Mutating a nanobody against phosphoribosyl-ATP pyrophosphatase

Target, phosphoribosyl-ATP pyrophosphatase from Alphaproteobacteria: MSDSLHRLHAAVLDARHRDPARSRTAKLFADGLPKIAKKVAEEAIELSLEALQRDREAAIRESADLIYNLTVLWAALDIAPTEVWGELDRRERLYGIAEKLPKGGGARRRRQARQPALTLAPLPR

Starting nanobody, numbered sequentially along its chain: QVQLVESGGGLVQAGGSLRLSCAASGFTDSILFMAWYRQAPGKEREWVAAINVRKGITRYADSVKGRFTISRDNAKNTVYLQMNSLKPEDTAVYYCNVIIFSDSVGLGFYWGQGTQVTVSA

Structure prediction before any mutation:
Amino acid sequence: MSDSLHRLHAAVLDARHRDPARSRTAKLFADGLPKIAKKVAEEAIELSLEALQRDREAAIRESADLIYNLTVLWAALDIAPTEVWGELDRRERLYGIAEKLPKGGGARRRRQARQPALTLAPLPR
Amino acid sequence: QVQLVESGGGLVQAGGSLRLSCAASGFTDSILFMAWYRQAPGKEREWVAAINVRKGITRYADSVKGRFTISRDNAKNTVYLQMNSLKPEDTAVYYCNVIIFSDSVGLGFYWGQGTQVTVSA
Repeated sequence: MSDSLHRLHAAVLDARHRDPARSRTAKLFADGLPKIAKKVAEEAIELSLEALQRDREAAIRESADLIYNLTVLWAALDIAPTEVWGELDRRERLYGIAEKLPKGGGARRRRQARQPALTLAPLPR
Repeated sequence: QVQLVESGGGLVQAGGSLRLSCAASGFTDSILFMAWYRQAPGKEREWVAAINVRKGITRYADSVKGRFTISRDNAKNTVYLQMNSLKPEDTAVYYCNVIIFSDSVGLGFYWGQGTQVTVSA
């Protein structure tokens, strides 16, 4: 998990206690989970439209906006970013490139029939 | 539930102009995006233009950039598509689309019934 994401998460948690009139993040927390979820949906749709236009610069900016709103959503649900990255690491160990497979029966029989002897111990820090 | 009423389609000669309208009702405070799509005979429905309701930002498919303009009447929750320099390949049924997000529905997608645009040579 990047250093920038760690700093963003810490800043988002700190912002819960700030004046909503002076902090966008505090305002989002004051408005509540439905508003936070709406912002995530809006930014995701905008990013998709920018991708259809092949607007690389706008997509970078909108990706940052989406990530910011995701960290607010995670904080509102008491999810730490390390838990999300932990799920990505688990998928990578089981399936390679963290690819989510379509449901189709039989897929990833290795996952079902063979709980690997491989430990799920935390990666070294 | 969002209801959509489209109008403004018709027959026009190449090089001409048309203005489509789509009036939205129901859950209108929950609308995130309004958009136009089109479907020509034998082809898949394709995206044409969209407007972000909150930001006012507009986006266009490459095939219509510079010729079509999407706009919105803030007071009436109506979206327009001004179509200039029309070509025969613009012939299609044009569909209005809205995307909403609300506490009661979550993320929802709603379509109008379509309006025919025919561009003759």

None of these binders was made or assayed, and every structure and binding effect is a prediction.

1. The first design put D103W into CDR3 of the starting nanobody, which served as the template. Predicted binding was about the same, and the mutation was not kept. A small acidic side chain became a large aromatic one, but neither version could be placed reliably on the target, so there were no contacts to compare.

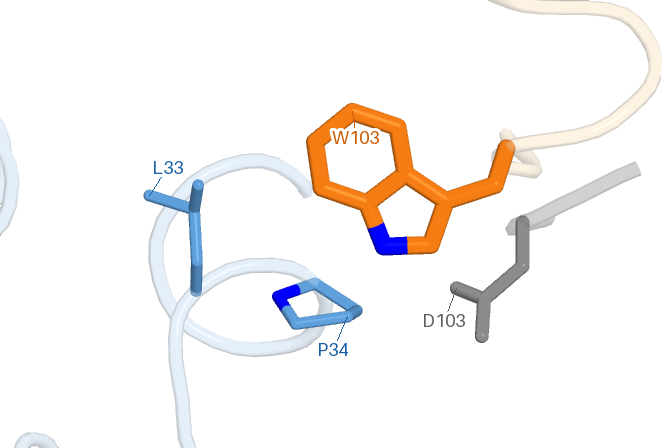
D103W near target Leu33 and Pro34, with the old side chain gray, the new one orange and target residues blue. In every panel, a dashed line is a polar contact in that particular model; the text goes by what most predictions agree on, which may be fewer bonds.

2. With L107Y, also in CDR3, predicted binding was weaker. Tyrosine brought a ring and a hydroxyl in place of leucine's branched hydrocarbon. The binding geometry remained uncertain, leaving the loss unexplained, and the template kept Leu107.

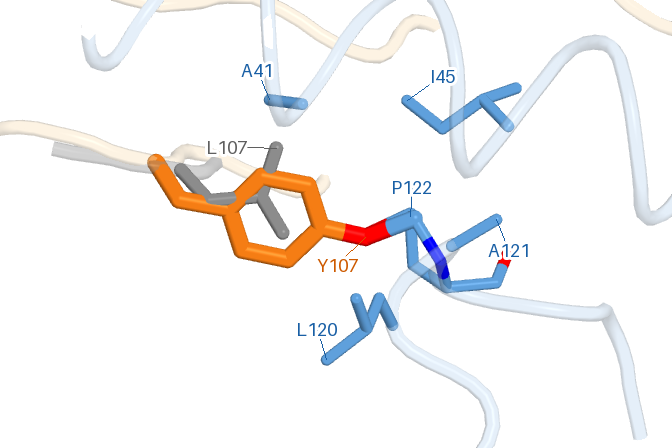
L107Y beside target Ala41, Ile45, Leu120, Ala121 and Pro122.

3. N52R in CDR2 gave weaker predicted binding and was dropped. It exchanged a short, neutral amide for a long, positively charged side chain. Without a dependable model of either complex, the effects of size and charge could not be separated.

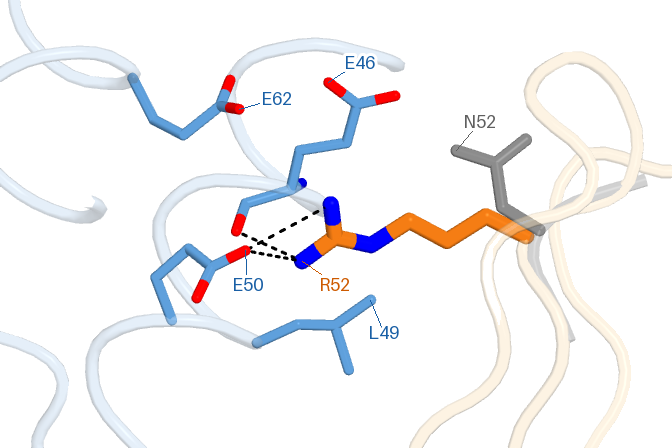
N52R near target Glu46, Leu49, Glu50 and Glu62, with the earlier binder overlaid on this design's pose.

4. This design combined R59K in CDR2 with F101L and D103Y in CDR3, and its predicted binding was weaker. The binder retained a positive charge at 59, lost a ring at 101 and traded an acid for a ring at 103. Its placement was still unresolved, and no single mutation could be blamed. The template stood.

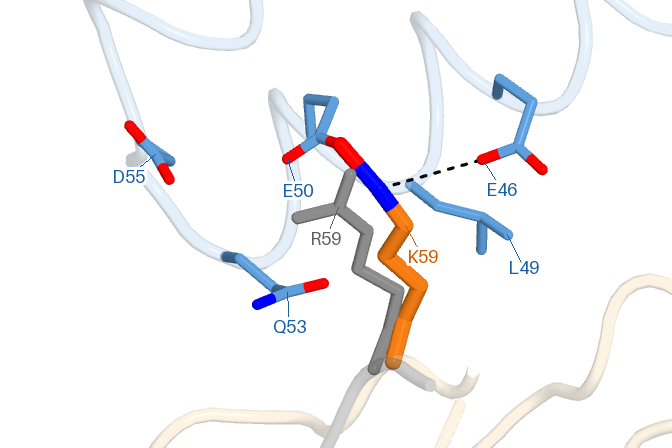
R59K with target Glu46, Leu49, Glu50, Gln53 and Asp55.

5. Pairing F33G in CDR1 with D103S in CDR3 made predicted binding weaker, so neither was retained. Glycine removed an aromatic side chain and may have loosened the loop, while serine removed a negative charge. There were no trustworthy contacts to show which mattered.

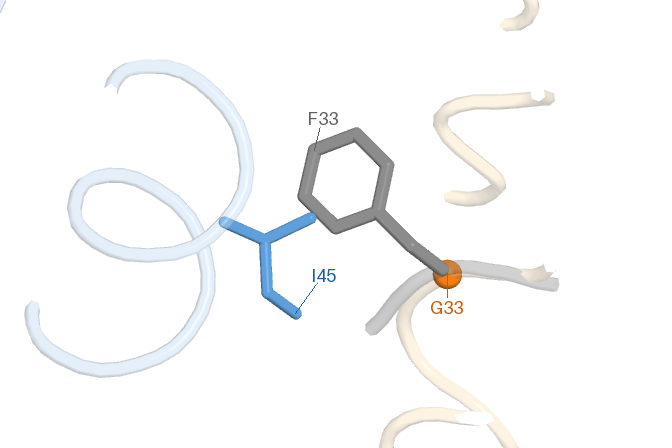
F33G beside target Ile45, with the earlier binder overlaid on this design's pose.

6. With I57R in CDR2, predicted binding was stronger. The nanobody, previously without a well-defined position, now settled against a helical surface, where its Arg57 formed salt bridges with target Glu50 and Glu62. Isoleucine cannot pair with a carboxylate, whereas arginine offers reach, positive charge and several hydrogen-bond donors, which probably anchored the loop on this acidic patch. The design became the template.

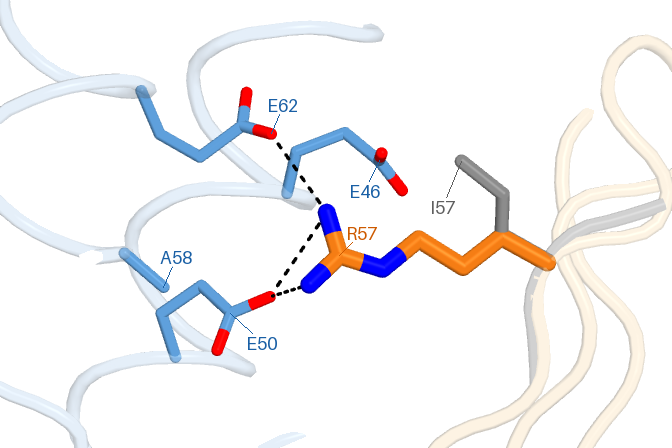
I57R among target Glu46, Glu50, Ala58 and Glu62, with the earlier binder overlaid on this design's pose.

7. N52Y in CDR2 left predicted binding much weaker. The template's Asn52 hydrogen-bonded to target Glu42 and Glu46, and with tyrosine there the nanobody no longer docked convincingly. Given that arginine had also done poorly here, the position seemed to suit a compact polar group better than a bulky one. The template kept its asparagine.

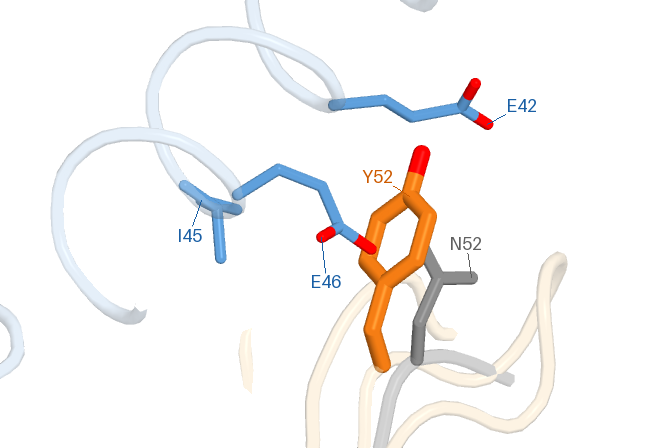
N52Y with target Glu42, Ile45 and Glu46.

8. T28I in CDR1, R54G in CDR2 and F101W in CDR3 together produced stronger predicted binding, and all three entered the template. Binder position 28 had no lasting target contact before or after. Binder Arg54 had formed a salt bridge with target Glu42 but lay near the like charge of target Lys39; glycine gave up both interactions. Binder Trp101 rested against target Ala37, Lys38 and Ala41, as phenylalanine had. The nanobody also shifted, so that its Asp103 paired with target Lys35 and its Leu107 met target Ala41, while its Lys55 lost a salt bridge to target Glu46 and approached target Lys39. Relief of repulsion at 54 or the new seating may have helped, but the gain belonged to the set.

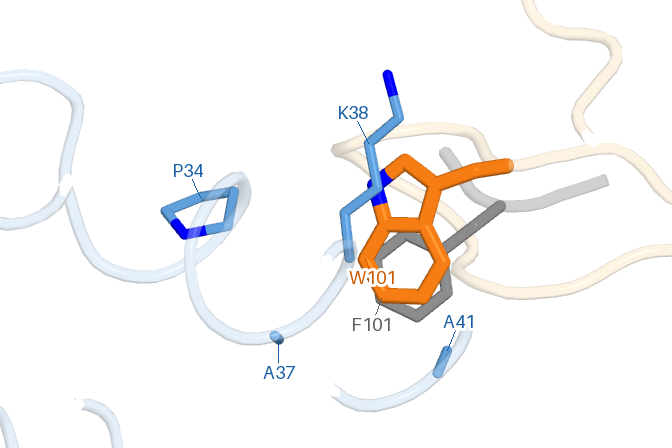
F101W against target Pro34, Ala37, Lys38 and Ala41.

9. For the neighboring CDR1 mutations L32Q and F33L, predicted binding was far weaker. In the template, Leu32 touched target Lys38, and Phe33 lay across target Glu42, Ile45, Glu46 and Leu49. The mutant had no reliable placement and was discarded. Leucine may have covered this stretch of helix less well than a flat ring, although the polar glutamine could also have contributed.

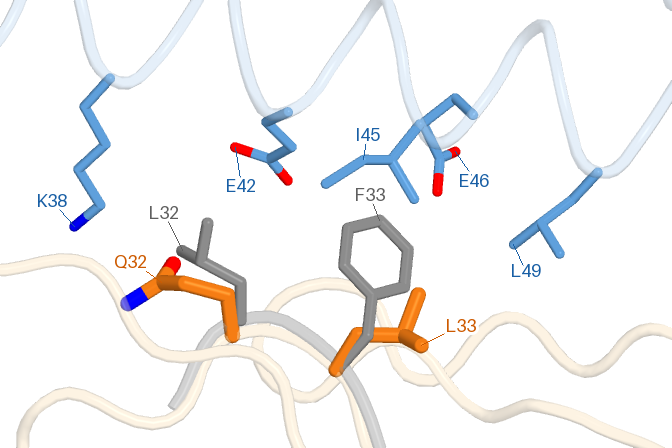
L32Q and F33L overlaid on the template's pose, with target Lys38, Glu42, Ile45, Glu46 and Leu49.

10. R59L in CDR2 came with I99R and L107I in CDR3, and predicted binding was much weaker. The template's Arg59 packed along target Glu46, Leu49, Glu50 and Gln53 and formed salt bridges with target Glu46, Glu50 and Glu62. Its Ile99 and Leu107 touched target Ile45 and Ala41, respectively. No clear binding mode survived. Removing a positive charge from the acidic patch and placing one against a hydrophobic residue were both plausible causes. None of the mutations was kept.

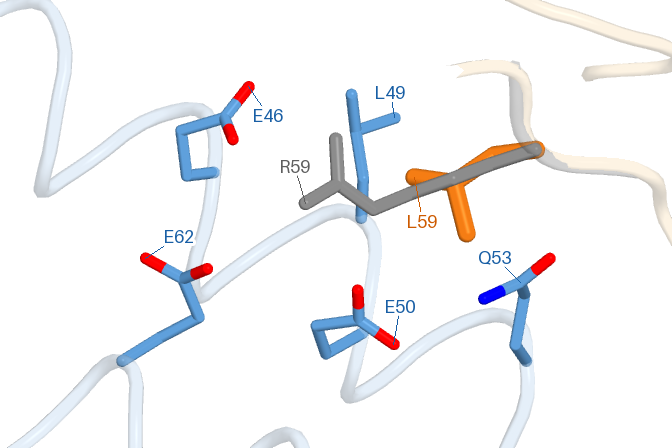
R59L overlaid on the template's pose, with target Glu46, Leu49, Glu50, Gln53 and Glu62.

11. W101F and V105S, both in CDR3, left predicted binding essentially unchanged, and the template stayed as it was. Binder Phe101 covered target Ala37, Lys38 and Ala41 just as tryptophan had, while position 105 made no persistent contact in either form. Either ring therefore appeared adequate, suggesting that tryptophan alone had not driven the gain in design 8.

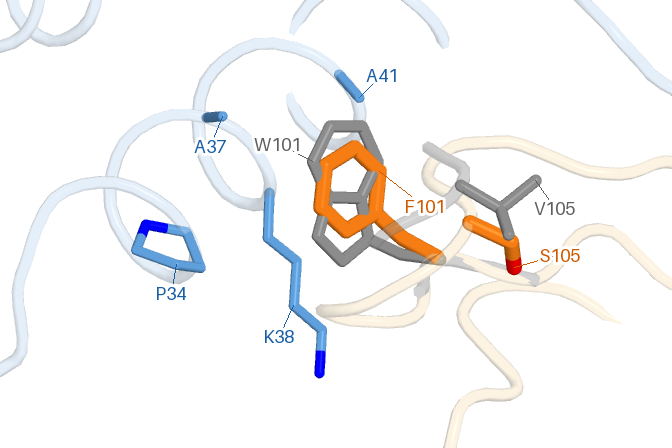
W101F and V105S with target Pro34, Ala37, Lys38 and Ala41, the earlier binder overlaid on this design's pose.

12. When L32A and F33W in CDR1 joined W101Y in CDR3, predicted binding became far weaker. The template's contacts, from Leu32 to target Lys38, Phe33 to the surface around target Ile45, and Trp101 to that around target Ala37, gave way to an uncertain placement. Alanine may have been too short, tryptophan too large or tyrosine's hydroxyl poorly accommodated. The design could not distinguish these possibilities and was set aside.

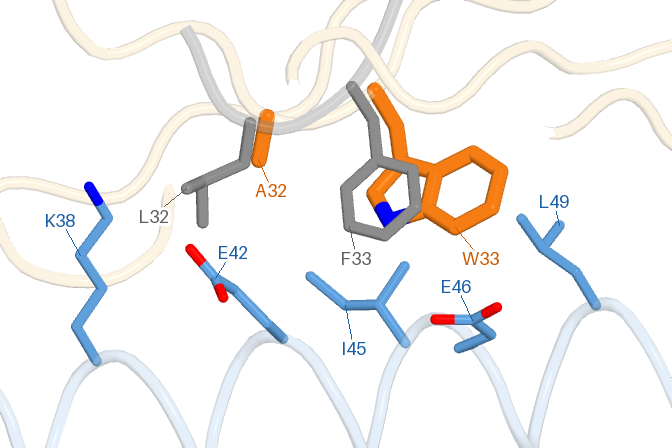
L32A and F33W with target Lys38, Glu42, Ile45, Glu46 and Leu49.

13. After D103E in CDR3, predicted binding stayed about level. The binder's Asp103 had touched target Pro34 and formed a salt bridge with target Lys35. Glutamate, one methylene longer, kept the proline contact but lost the bridge, which implied that this charge pair contributed little, as is common when water competes for both partners. The template retained aspartate.

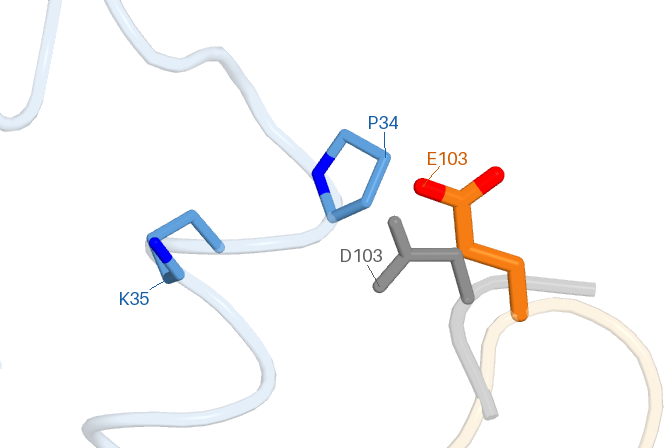
D103E beside target Pro34 and Lys35.

14. A design carrying F33L in CDR1, K55R in CDR2 and I99L in CDR3 showed much weaker predicted binding. The template's Phe33 and Ile99 both contacted target Ile45, and its Lys55 paired with target Glu43 close to target Lys39. Although each mutation preserved charge or hydrophobic character, the complex could no longer be modelled with confidence, and the template was unchanged. F33L had also appeared in design 9, which cast suspicion on losing the ring without isolating it.

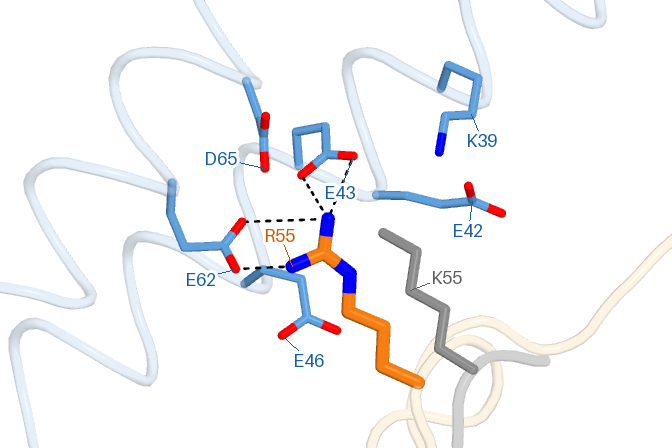
K55R with target Lys39, Glu42, Glu43, Glu46, Glu62 and Asp65.

15. L32Y in CDR1, with N52I and R57Q in CDR2, made predicted binding far weaker. In the template, Leu32 met target Lys38, Asn52 hydrogen-bonded to target Glu42 and Glu46, and Arg57 paired with target Glu62. The mutant found no convincing position and was dropped. Isoleucine's side chain cannot hydrogen-bond and glutamine carries no charge, so a poorer match to the glutamates was likely, though added bulk at 32 may also have mattered.

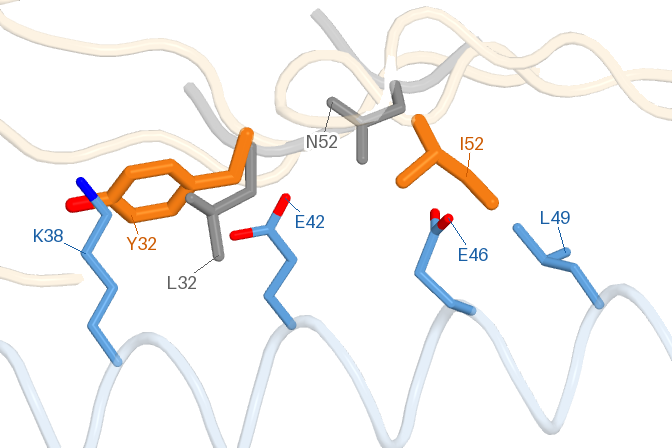
L32Y and N52I overlaid on the template's pose, with target Lys38, Glu42, Glu46 and Leu49.

16. With R59N in CDR2 and W101Y in CDR3, predicted binding was much weaker, and neither was adopted. Binder Asn59 still touched target Leu49 and Gln53 and hydrogen-bonded to target Glu50 and Gln53, but arginine's salt bridges to target Glu46, Glu50 and Glu62 were gone. Binder Tyr101 kept tryptophan's packing partners. The nanobody shifted, separating its Trp47, Asp103 and Leu107 from target Gln53, Lys35 and Ala41, respectively, and bringing its Phe109 against target Ala121. The likeliest reading was that neutral hydrogen bonds could not replace the charge pairs, although tyrosine may have shared the cost.

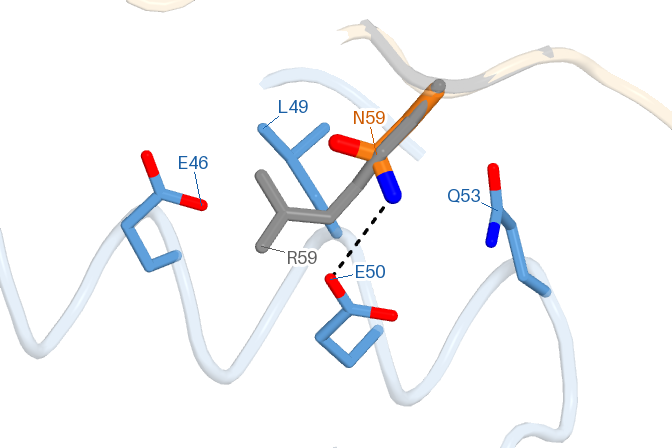
R59N with target Glu46, Leu49, Glu50 and Gln53, the earlier binder overlaid on this design's pose.

17. Combining R57S in CDR2 with W101Y in CDR3 gave far weaker predicted binding, and the template stood. Its Arg57 had reached target Glu62, and its Trp101 had covered target Ala37, Lys38 and Ala41, whereas the mutant lacked a settled orientation. Short, neutral serine could not supply the salt bridge, an explanation consistent with design 6. Still, every design containing Tyr101 had fared badly, so that residue could not be cleared.

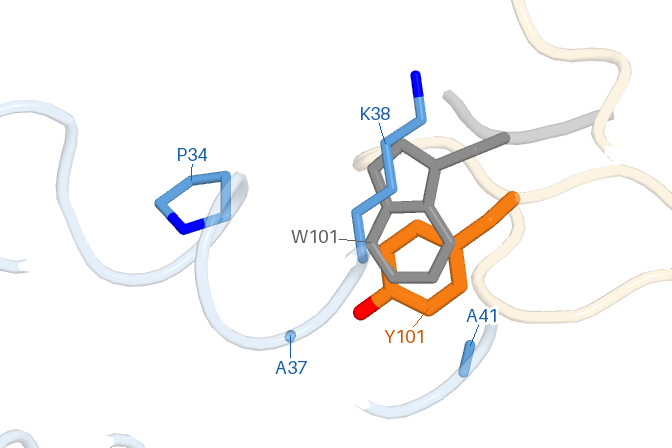
W101Y against target Pro34, Ala37, Lys38 and Ala41.

18. L32M in CDR1 and G108Q in CDR3 yielded stronger predicted binding, and both were kept. Where leucine had touched only target Lys38, binder Met32 also reached target Glu42, and binder Lys55 gained a salt bridge to that same glutamate. Binder position 108 had no sustained contact before or after. Flexible, unbranched methionine may have fitted better along the hydrocarbon stems of the two charged target residues, but an indirect effect of glutamine on CDR3 remained possible.

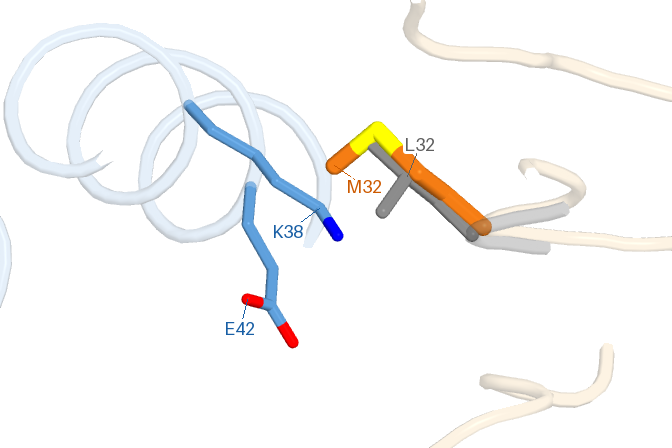
L32M beside target Lys38 and Glu42.

Design 18 was the best overall, carrying T28I, L32M, R54G, I57R, F101W and G108Q. Its predicted binding was far stronger than the starting nanobody's, although its interface was modelled with only moderate confidence.

Final nanobody: QVQLVESGGGLVQAGGSLRLSCAASGFIDSIMFMAWYRQAPGKEREWVAAINVGKGRTRYADSVKGRFTISRDNAKNTVYLQMNSLKPEDTAVYYCNVIIWSDSVGLQFYWGQGTQVTVSA

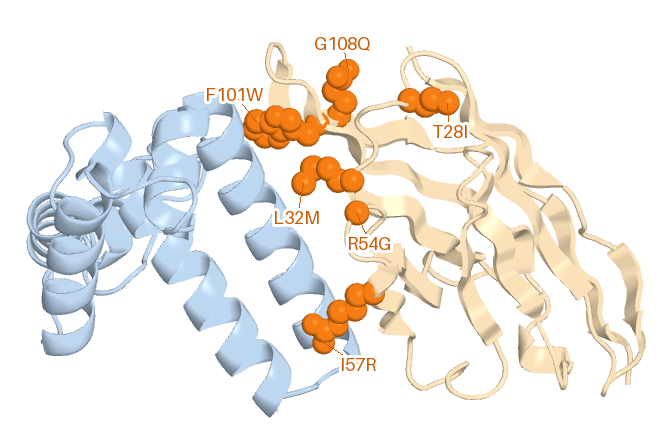
The final complex, with the target pale blue, the binder pale orange and side chains that differ from the start as orange spheres.

Against this target, the predictions favored a CDR2 that met the helical glutamates with positive charge and hydrogen-bond donors. Binder Arg57, the only gain traced to a single mutation, paired with target Glu50 and Glu62, and binder Arg59 engaged both of those and Glu46. The binder's Lys55 bridged to target Glu42, Glu43 and Glu46, while its compact Asn52 hydrogen-bonded to target Glu42 and Glu46.

They also favored hydrophobic cover beside these charges: binder Phe33 and Ile99 over target Ile45, binder Ala50 and framework Trp47 at target Leu49, and binder Leu107 at target Ala41. Tryptophan or phenylalanine suited binder position 101, and methionine appeared to suit 32. Binder positions 103 and 105 tolerated the modest changes made in designs 13 and 11.

The predictions argued against bulky residues at binder position 52. Less directly, because the mutations came in groups, they also argued against neutral replacements for the binder's Arg57 or Arg59, replacing its Phe33 or Ile99, and tyrosine at 101. Positive charge seemed useful only where it fitted among the glutamates: the binder's Arg54, close to target Lys39, was removed in a design whose predicted binding was stronger.